# Single swaps in a minibinder against an ArsR family regulator

The target was a DNA-binding transcriptional regulator of the ArsR family from Actinomycetes.

Target sequence: MANARASDGARPDAFTVLADPVRRRLIEVLAAGGEQPAGELTRIASAEFGIGQPAGSMQLRVLRDSGFCEVRRDGARRLYRLRPDALAAVRAWLAGLHREWSQPLDALATEVARGKRERRRGTPGAERPGRQAG

Starting binder sequence: MSEEEERELVERLSKEPAIKRFIEELLKLYAEYERENGGEISVDELVDEVMDFVVFDLPGIKIESEEEYDVAERYVRREVEKAMRRYRRRQ

Modelled complex:
């Protein structure tokens, strides 16, 4: 049941949005290429999934309403981009799940680190890839 | 842009059956979406989406200036409003 529909224009749930393969692909395109014209995105959806252009436009509408994407006008073009916080709810869910599941593992890792930490300093510089080009 | 150029653009738009077909199909999708979410169909949003289609997917129609865009948008808006009236009568 949608959000009880009672209170406000609540966004579609992030997991529901991600369940659709067309929407996942459009998100991937935007993550890799940055800002894209609406027409290019619907062309990609049509070419790769065989859907009509109106159905592709509707997928973009869902991505807008859900908070995954924002759109701006540039002359005759409307340009889509991923919002910086598009995956925040998914990340928070995963982090909470991981914290509950990994507490015994964290305790074990602490013991191992304490016993031999001085030589395991290999690669601390790896940055989280949660910051895409957009 | 001259009145003649404007009229010629509107004539080309009116002869493109893909525009009206796109409008009808998109309107059905919007109606379903708004029904599920308790919203109403926005003419402005439909026009924006139809313009995205017109600008990028109709090779016989070139829109290269703000004036041409405004002319095309007025035409598209008229057609969206006609489609909305038909949709509402069927409800």
């Amino acid at each position: 049941m949608a959000n009880a529909r009672a209170s406000d224009g609540a966004r579609p749930d992030a997991f529901t949005v991600l369940a659709d393969p067309v929407r996942r692909r459009l998100i991937e395109v935007l993550a890799a290429g940055g800002e894209q014209p609406a027409g290019e995105l619907t062309r990609i959806a049509s070419a790769e999934f065989g859907i009509g252009q109106p159905a592709g436009s509707m997928q973009l509408r869902v991505l807008r309403d859900s908070g995954f994407c924002e759109v701006r006008r540039d002359g005759a073009r409307r340009l889509y981009r991923l919002r910086p916080d598009a995956l925040a709810a998914v990340r928070a869910w995963l982090a909470g799940l991981h914290r509950e599941w990994s507490q015994p593992l964290d305790a074990l890792a602490t013991e191992v680190a304490r016993g031999k930490r001085e030589r395991r300093r290999g690669t601390p510089g790896a940055e989280r890839p949660g910051r895409q080009a957009g | 842009m001259s009145e003649e150029e404007e009229r010629e653009l509107v004539e080309r738009l009116s002869k493109e059956p893909a525009i009206k077909r796109f409008i009808e199909e998109l309107l059905k999708l919007y109606a379903e979406y708004e029904r599920e979410n308790g919203g109403e169909i926005s003419v402005d949003e439909l026009v924006d989406e139809v313009m995205d289609f017109v600008v990028f997917d109709l090779p016989g129609i070139k829109i290269e200036s703000e004036e041409e865009y405004d002319v095309a948008e007025r035409y598209v808006r008229r057609e969206v409003e006609k489609a909305m009236r038909r949709y509402r009568r069927r409800q």

Nothing was measured in the laboratory, and every structure and outcome below is a computed prediction.

## 1. Threonine in place of Asp52

With threonine in place of Asp52, the binder ranked worse than the starting design. The aspartate, in binder helix 3, had rested against target Ala38 and Arg78 and formed a salt bridge with that arginine. Neutral threonine only grazed these residues and Gly39, so the lost charge pairing was a likely cause. Binder Tyr30 also lost contact with target Arg61, and binder Glu49 its salt bridge to target Arg64.

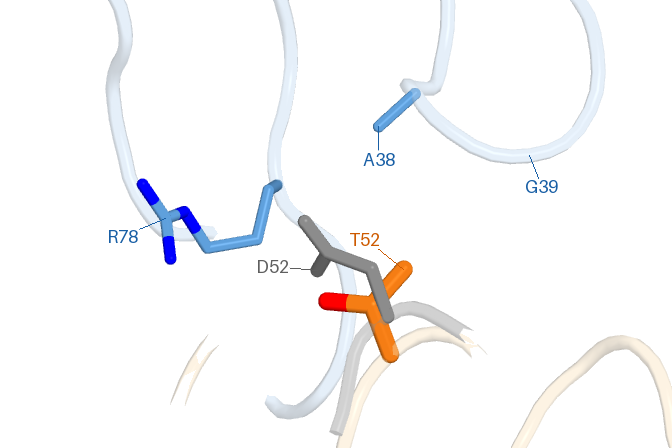
Threonine (orange, new) in place of binder Asp52 (gray, old), with target Ala38, Gly39 and Arg78 (blue). Throughout, dashed lines are the polar contacts of just the one model drawn; the text goes by what most predictions agree on, which may be fewer bonds.

## 2. Glutamate in place of Tyr33

Glutamate in place of Tyr33 came out far behind in the prediction. From binder helix 2, the tyrosine had lain against target Met58, Arg61, Val62 and Asp65, hydrogen bonding to the last. The mutant could not be placed reliably on the target, so its contacts were unknown. Plausibly, a carboxylate could not cover the nonpolar methionine and valine as the ring had, and was unwelcome near Asp65.

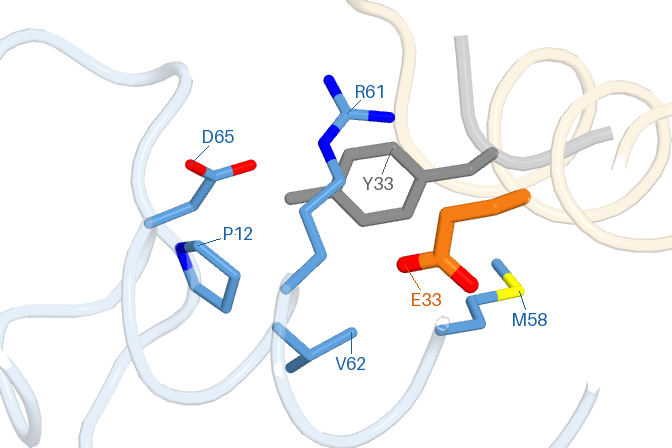
Glutamate in place of binder Tyr33, with target Met58, Arg61, Val62 and Asp65.

## 3. Serine in place of Asp48

Serine in place of Asp48, in binder helix 3, gave a much poorer predicted binder. Like the aspartate, serine leaned on target Arg78 and kept a backbone hydrogen bond to it, although binder Glu45 lost its salt bridge with target Arg61. The local contacts did not explain so large a drop. Removing negative charge beside an arginine-rich surface may have contributed.

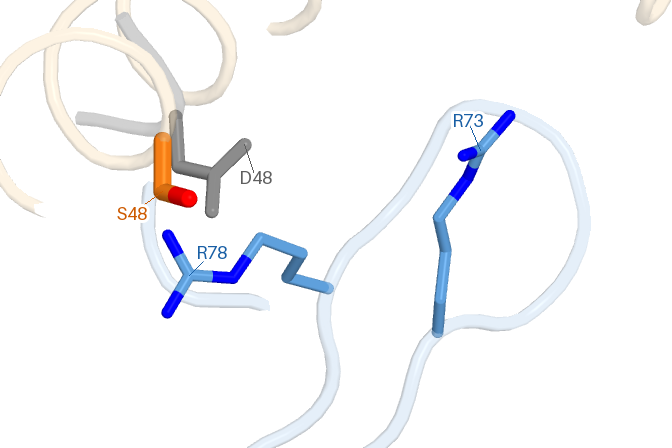
Serine in place of binder Asp48, with target Arg73 and Arg78.

## 4. Phenylalanine in place of Tyr33

The mutant with phenylalanine in place of Tyr33 underperformed badly in silico. The ring still met target Met58 and Val62, but contact with Arg61 and Asp65 disappeared, including the hydrogen bond. The salt bridge from binder Glu49 to target Arg64 went too. Since the swap removed only a hydroxyl, this result and the glutamate result together suggested that the site needed both a ring and a hydrogen bond donor at its tip.

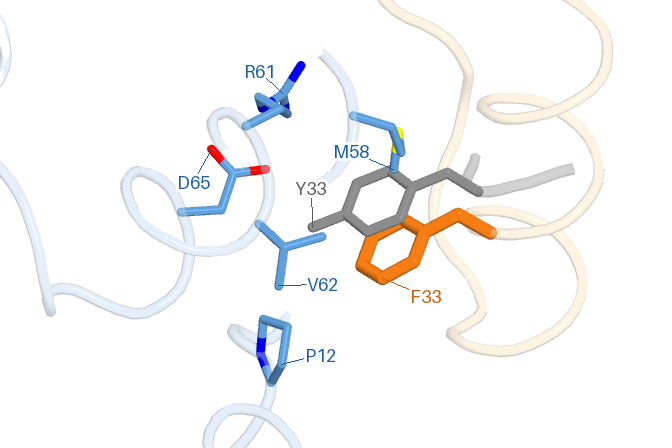
Phenylalanine in place of binder Tyr33, with target Met58, Arg61, Val62 and Asp65.

## 5. Tryptophan in place of Asp52

Tryptophan in place of Asp52 was expected to make a much weaker binder. The large indole settled against target Ala38, Gly39 and Arg77, but gave up the salt bridge to Arg78. Binder Glu49 and Phe53 also lost their respective contacts with target Arg64 and Gln53. As with threonine, the missing charge probably mattered, and here the bulk may also have disturbed the seating of helix 3.

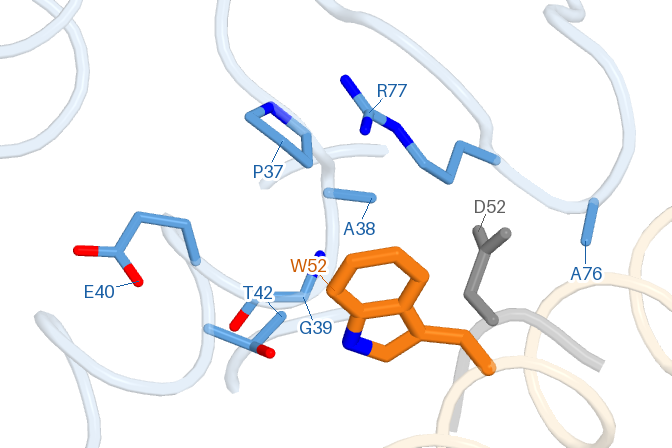
Tryptophan in place of binder Asp52, with target residues including Ala38, Gly39 and Arg77.

## 6. Glutamine in place of Glu66

Glutamine in place of Glu66 left the ranking essentially unchanged, and the starting design remained the current lead. Neither side chain at this position in binder helix 4 made lasting contact with the target, so the charge apparently had little to contribute there.

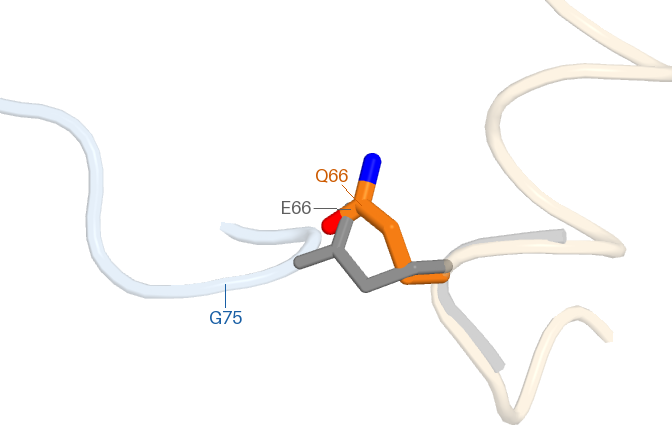
Glutamine in place of binder Glu66, with target Gly75.

## 7. Tyrosine in place of Asp48

With tyrosine in place of Asp48, the design ranked far worse. The aspartate had engaged only target Arg78, whereas tyrosine also reached Arg73 and Ala76 and hydrogen bonded to the backbone of Gly75 and Arg77. Elsewhere, binder Glu49 traded its salt bridge with target Arg64 for a hydrogen bond to Ser57, and binder Asp52 left target Ala38. A broader footprint was therefore no guarantee of improvement. Serine and tyrosine both removed the negative charge, a possible shared cause.

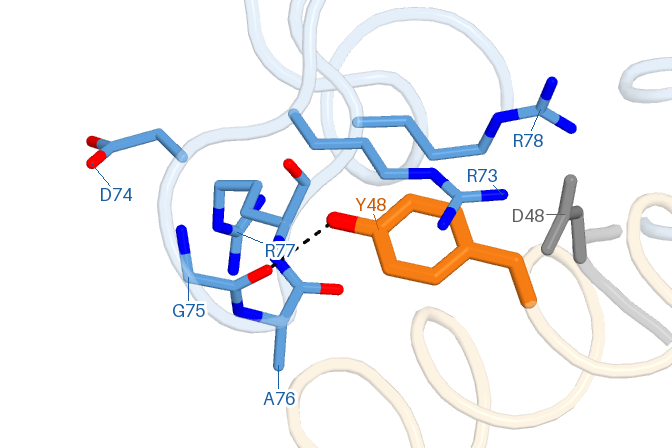
Tyrosine in place of binder Asp48, with the target stretch from Arg73 to Arg78.

## 8. Aspartate in place of Phe56

Aspartate in place of Phe56 came out ahead in the prediction, and this mutant became the current lead. The phenylalanine, in binder helix 3, had simply rested on target Gly39 and Arg77. Aspartate stayed against Gly39, hydrogen bonded to its backbone, formed a salt bridge with Arg77 and made a backbone hydrogen bond to Arg43.

Its neighbors gained as well: binder Val55 met target Arg77, and binder Asp57 paired with target Arg43. A patch offering arginines and exposed backbone seemed better served by a small carboxylate than by a hydrophobic ring.

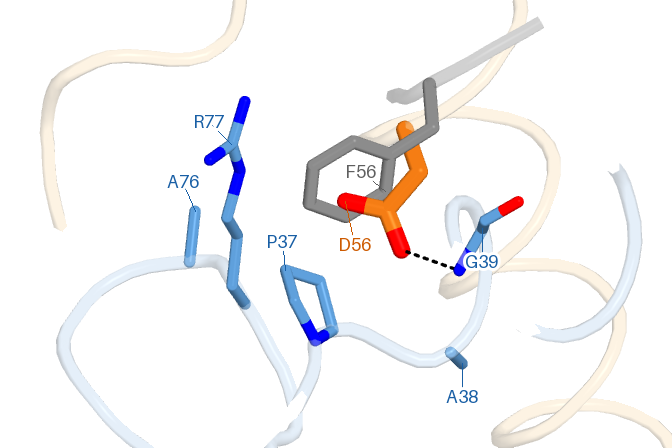
Aspartate in place of binder Phe56, with target residues including Gly39 and Arg77.

## 9. Alanine in place of Tyr30

Alanine in place of Tyr30, in binder helix 2, ranked level with the current lead and was not kept. The tyrosine had covered target Met58 and Arg61, while alanine only brushed Met58. Salt bridges from binder Glu34 to target Arg61 and from binder Glu49 to target Arg78 were lost. However, binder Leu26 now met Met58, and binder Ile41 and Glu45 met Arg61, which may have compensated.

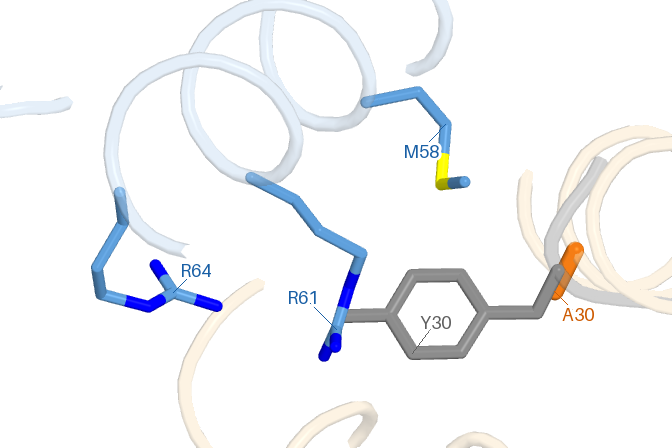
Alanine in place of binder Tyr30, with target Met58, Arg61 and Arg64.

## 10. Leucine in place of Glu25

Leucine in place of Glu25 made a far poorer predicted binder than the current lead. Both side chains, projecting from binder helix 2, lay against target Pro54. Although leucine might seem a natural partner for proline, it added no new contact, and the contacts offered no explanation for the decline.

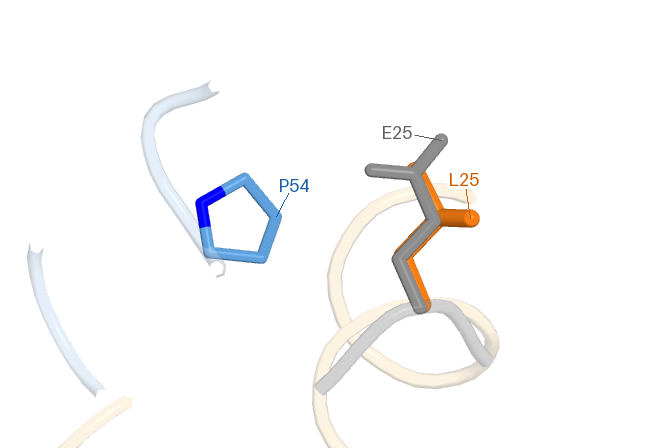
Leucine in place of binder Glu25, with target Pro54.

## 11. Isoleucine in place of Glu25

Isoleucine in place of Glu25 underperformed in silico, though less severely than leucine. Contact with target Pro54 again persisted, leaving the cause unclear. With both hydrophobic replacements falling behind, one possibility was that glutamate helped through its polarity or its general attraction to a positively charged target surface.

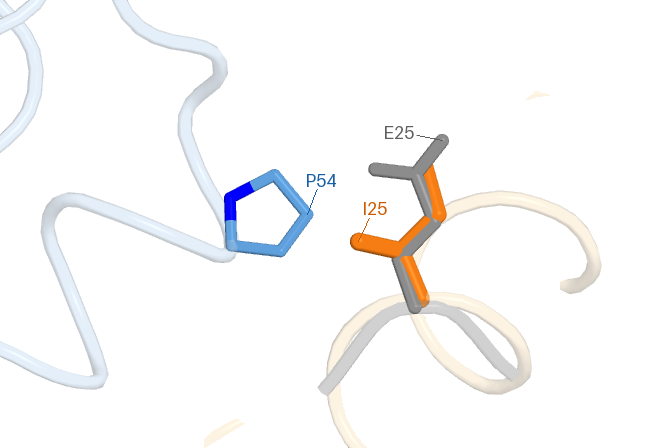
Isoleucine in place of binder Glu25, with target Pro54.

## 12. Leucine in place of Ile63

The prediction scarcely distinguished leucine in place of Ile63 from the current lead, which was retained. The isoleucine, in a binder loop, had only skimmed target Ala76, and leucine made no persistent contact. This marginal touch appeared dispensable.

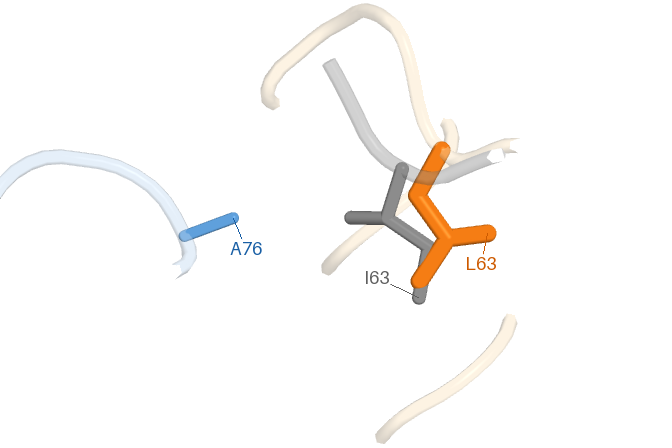
Leucine in place of binder Ile63, with target Ala76.

## 13. Arginine in place of Asn37

Arginine in place of Asn37 outperformed the current lead in silico and was carried forward alongside Asp56. The asparagine, at the end of binder helix 2, had no stable partner on the target. Arginine lay along Gly9 and Ala10 in the target's N-terminal loop and hydrogen bonded to their backbone, while its own backbone bonded to that of Ala10.

Binder Tyr33 additionally met target Pro12, and binder Glu45 gained contact with target Arg61 and a salt bridge to Arg64. The long side chain, rich in hydrogen bond donors, probably helped by engaging the loop, despite bringing positive charge close to Arg61.

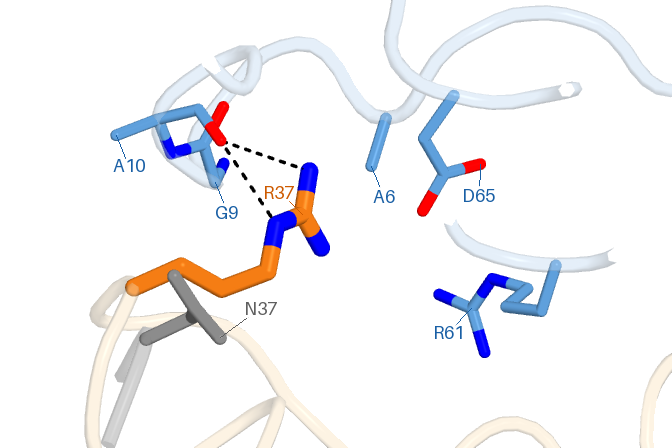
Arginine in place of binder Asn37, with target residues including Gly9, Ala10 and Arg61.

## 14. Valine in place of Phe22

With valine in place of Phe22, the mutant was expected to be a weaker binder than the current lead. The ring, in binder helix 2, had spanned target Gln53 and Pro54, but the shorter valine reached only the proline. Binder Arg37 also stopped resting on target Ala10, and binder Glu49 on target Ser57. An unfavorable approach of binder Glu45 to target Asp65 was relieved, but apparently this did not offset the lost packing.

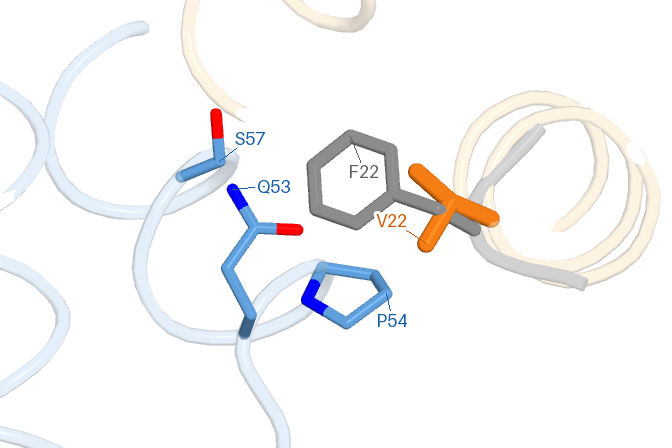
Valine in place of binder Phe22, with target Gln53, Pro54 and Ser57.

## 15. Glutamate in place of Gly38

Glutamate in place of Gly38 came out about even in the prediction and was not adopted. In this binder loop, both residues made only glancing contact with target Asp8 and Gly9. The added side chain found no firm partner, consistent with a position at the rim of the interface.

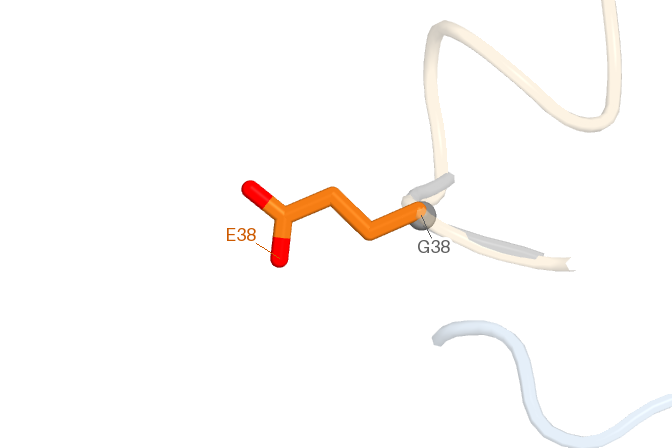
Glutamate in place of binder Gly38, with no target residue near enough to be drawn.

## 16. Phenylalanine in place of Tyr69

Phenylalanine in place of Tyr69 ranked much the same as the current lead, which stood. Either ring, from binder helix 4, sat against target Arg73 and Ala76. Unlike Tyr33, this tyrosine made no hydrogen bond to the target, which probably explained why its hydroxyl could be spared.

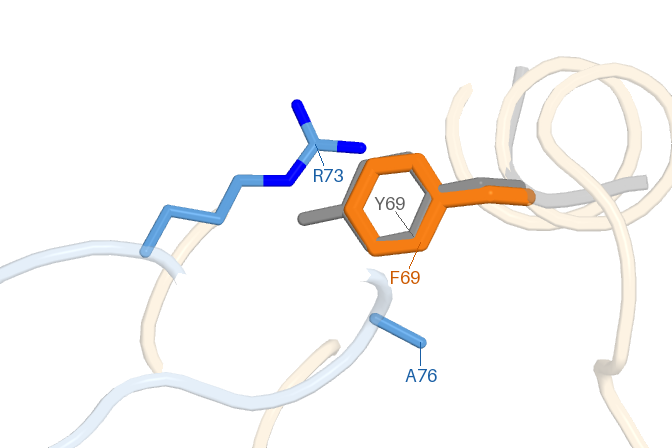
Phenylalanine in place of binder Tyr69, with target Arg73 and Ala76.

## 17. Asparagine in place of Asp57

Asparagine in place of Asp57, in binder helix 3, was neither a better nor a poorer predicted binder, and was not kept. The aspartate had formed a salt bridge with target Arg43 and a hydrogen bond with Gln53. Asparagine instead rested on Gly39 and Gln53 and hydrogen bonded to the Gly39 backbone. Binder Glu45 lost its contacts with target Arg61 and Arg64, along with its unfavorable closeness to Asp65. The gains and losses seemed to cancel.

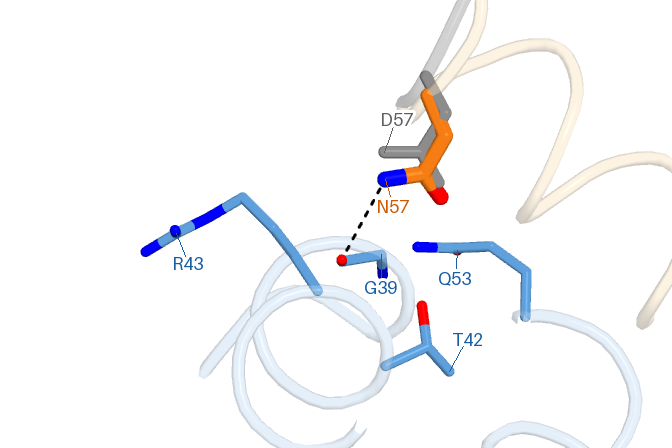
Asparagine in place of binder Asp57, with target Gly39, Arg43 and Gln53.

## The final design and what the target favored

The best design was the mutant of section 13, carrying aspartate in place of Phe56 and arginine in place of Asn37. It ranked far better than the starting design, with a confidently predicted interface.

Final binder sequence: MSEEEERELVERLSKEPAIKRFIEELLKLYAEYERERGGEISVDELVDEVMDFVVDDLPGIKIESEEEYDVAERYVRREVEKAMRRYRRRQ

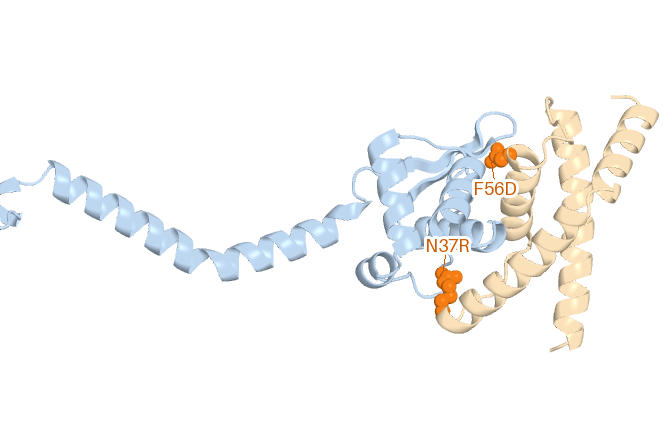
The final complex, with the target in pale blue, the binder in pale orange and the side chains that differ from the start as orange spheres.

On binder helix 2, the predictions favored a large ring at position 22 over target Gln53 and Pro54, and tyrosine at 33, covering target Met58 and Val62 while bonding to Asp65. They also preferred glutamate at 25 and arginine at 37, the latter reaching the backbone of the target's N-terminal loop. On helix 3, they favored aspartates at 48, 52 and 56, facing target Arg77 and Arg78. Binder positions 30, 38, 57, 63, 66 and 69 tolerated the single swap tried at each.

The predictions argued against removing the ring or hydroxyl of Tyr33, shrinking Phe22, putting leucine or isoleucine at 25, or replacing Asp48 or Asp52 with uncharged residues. Along helix 3 especially, bulky aromatics at 48, 52 and 56 fared worse than small acidic side chains matched to the target's arginines.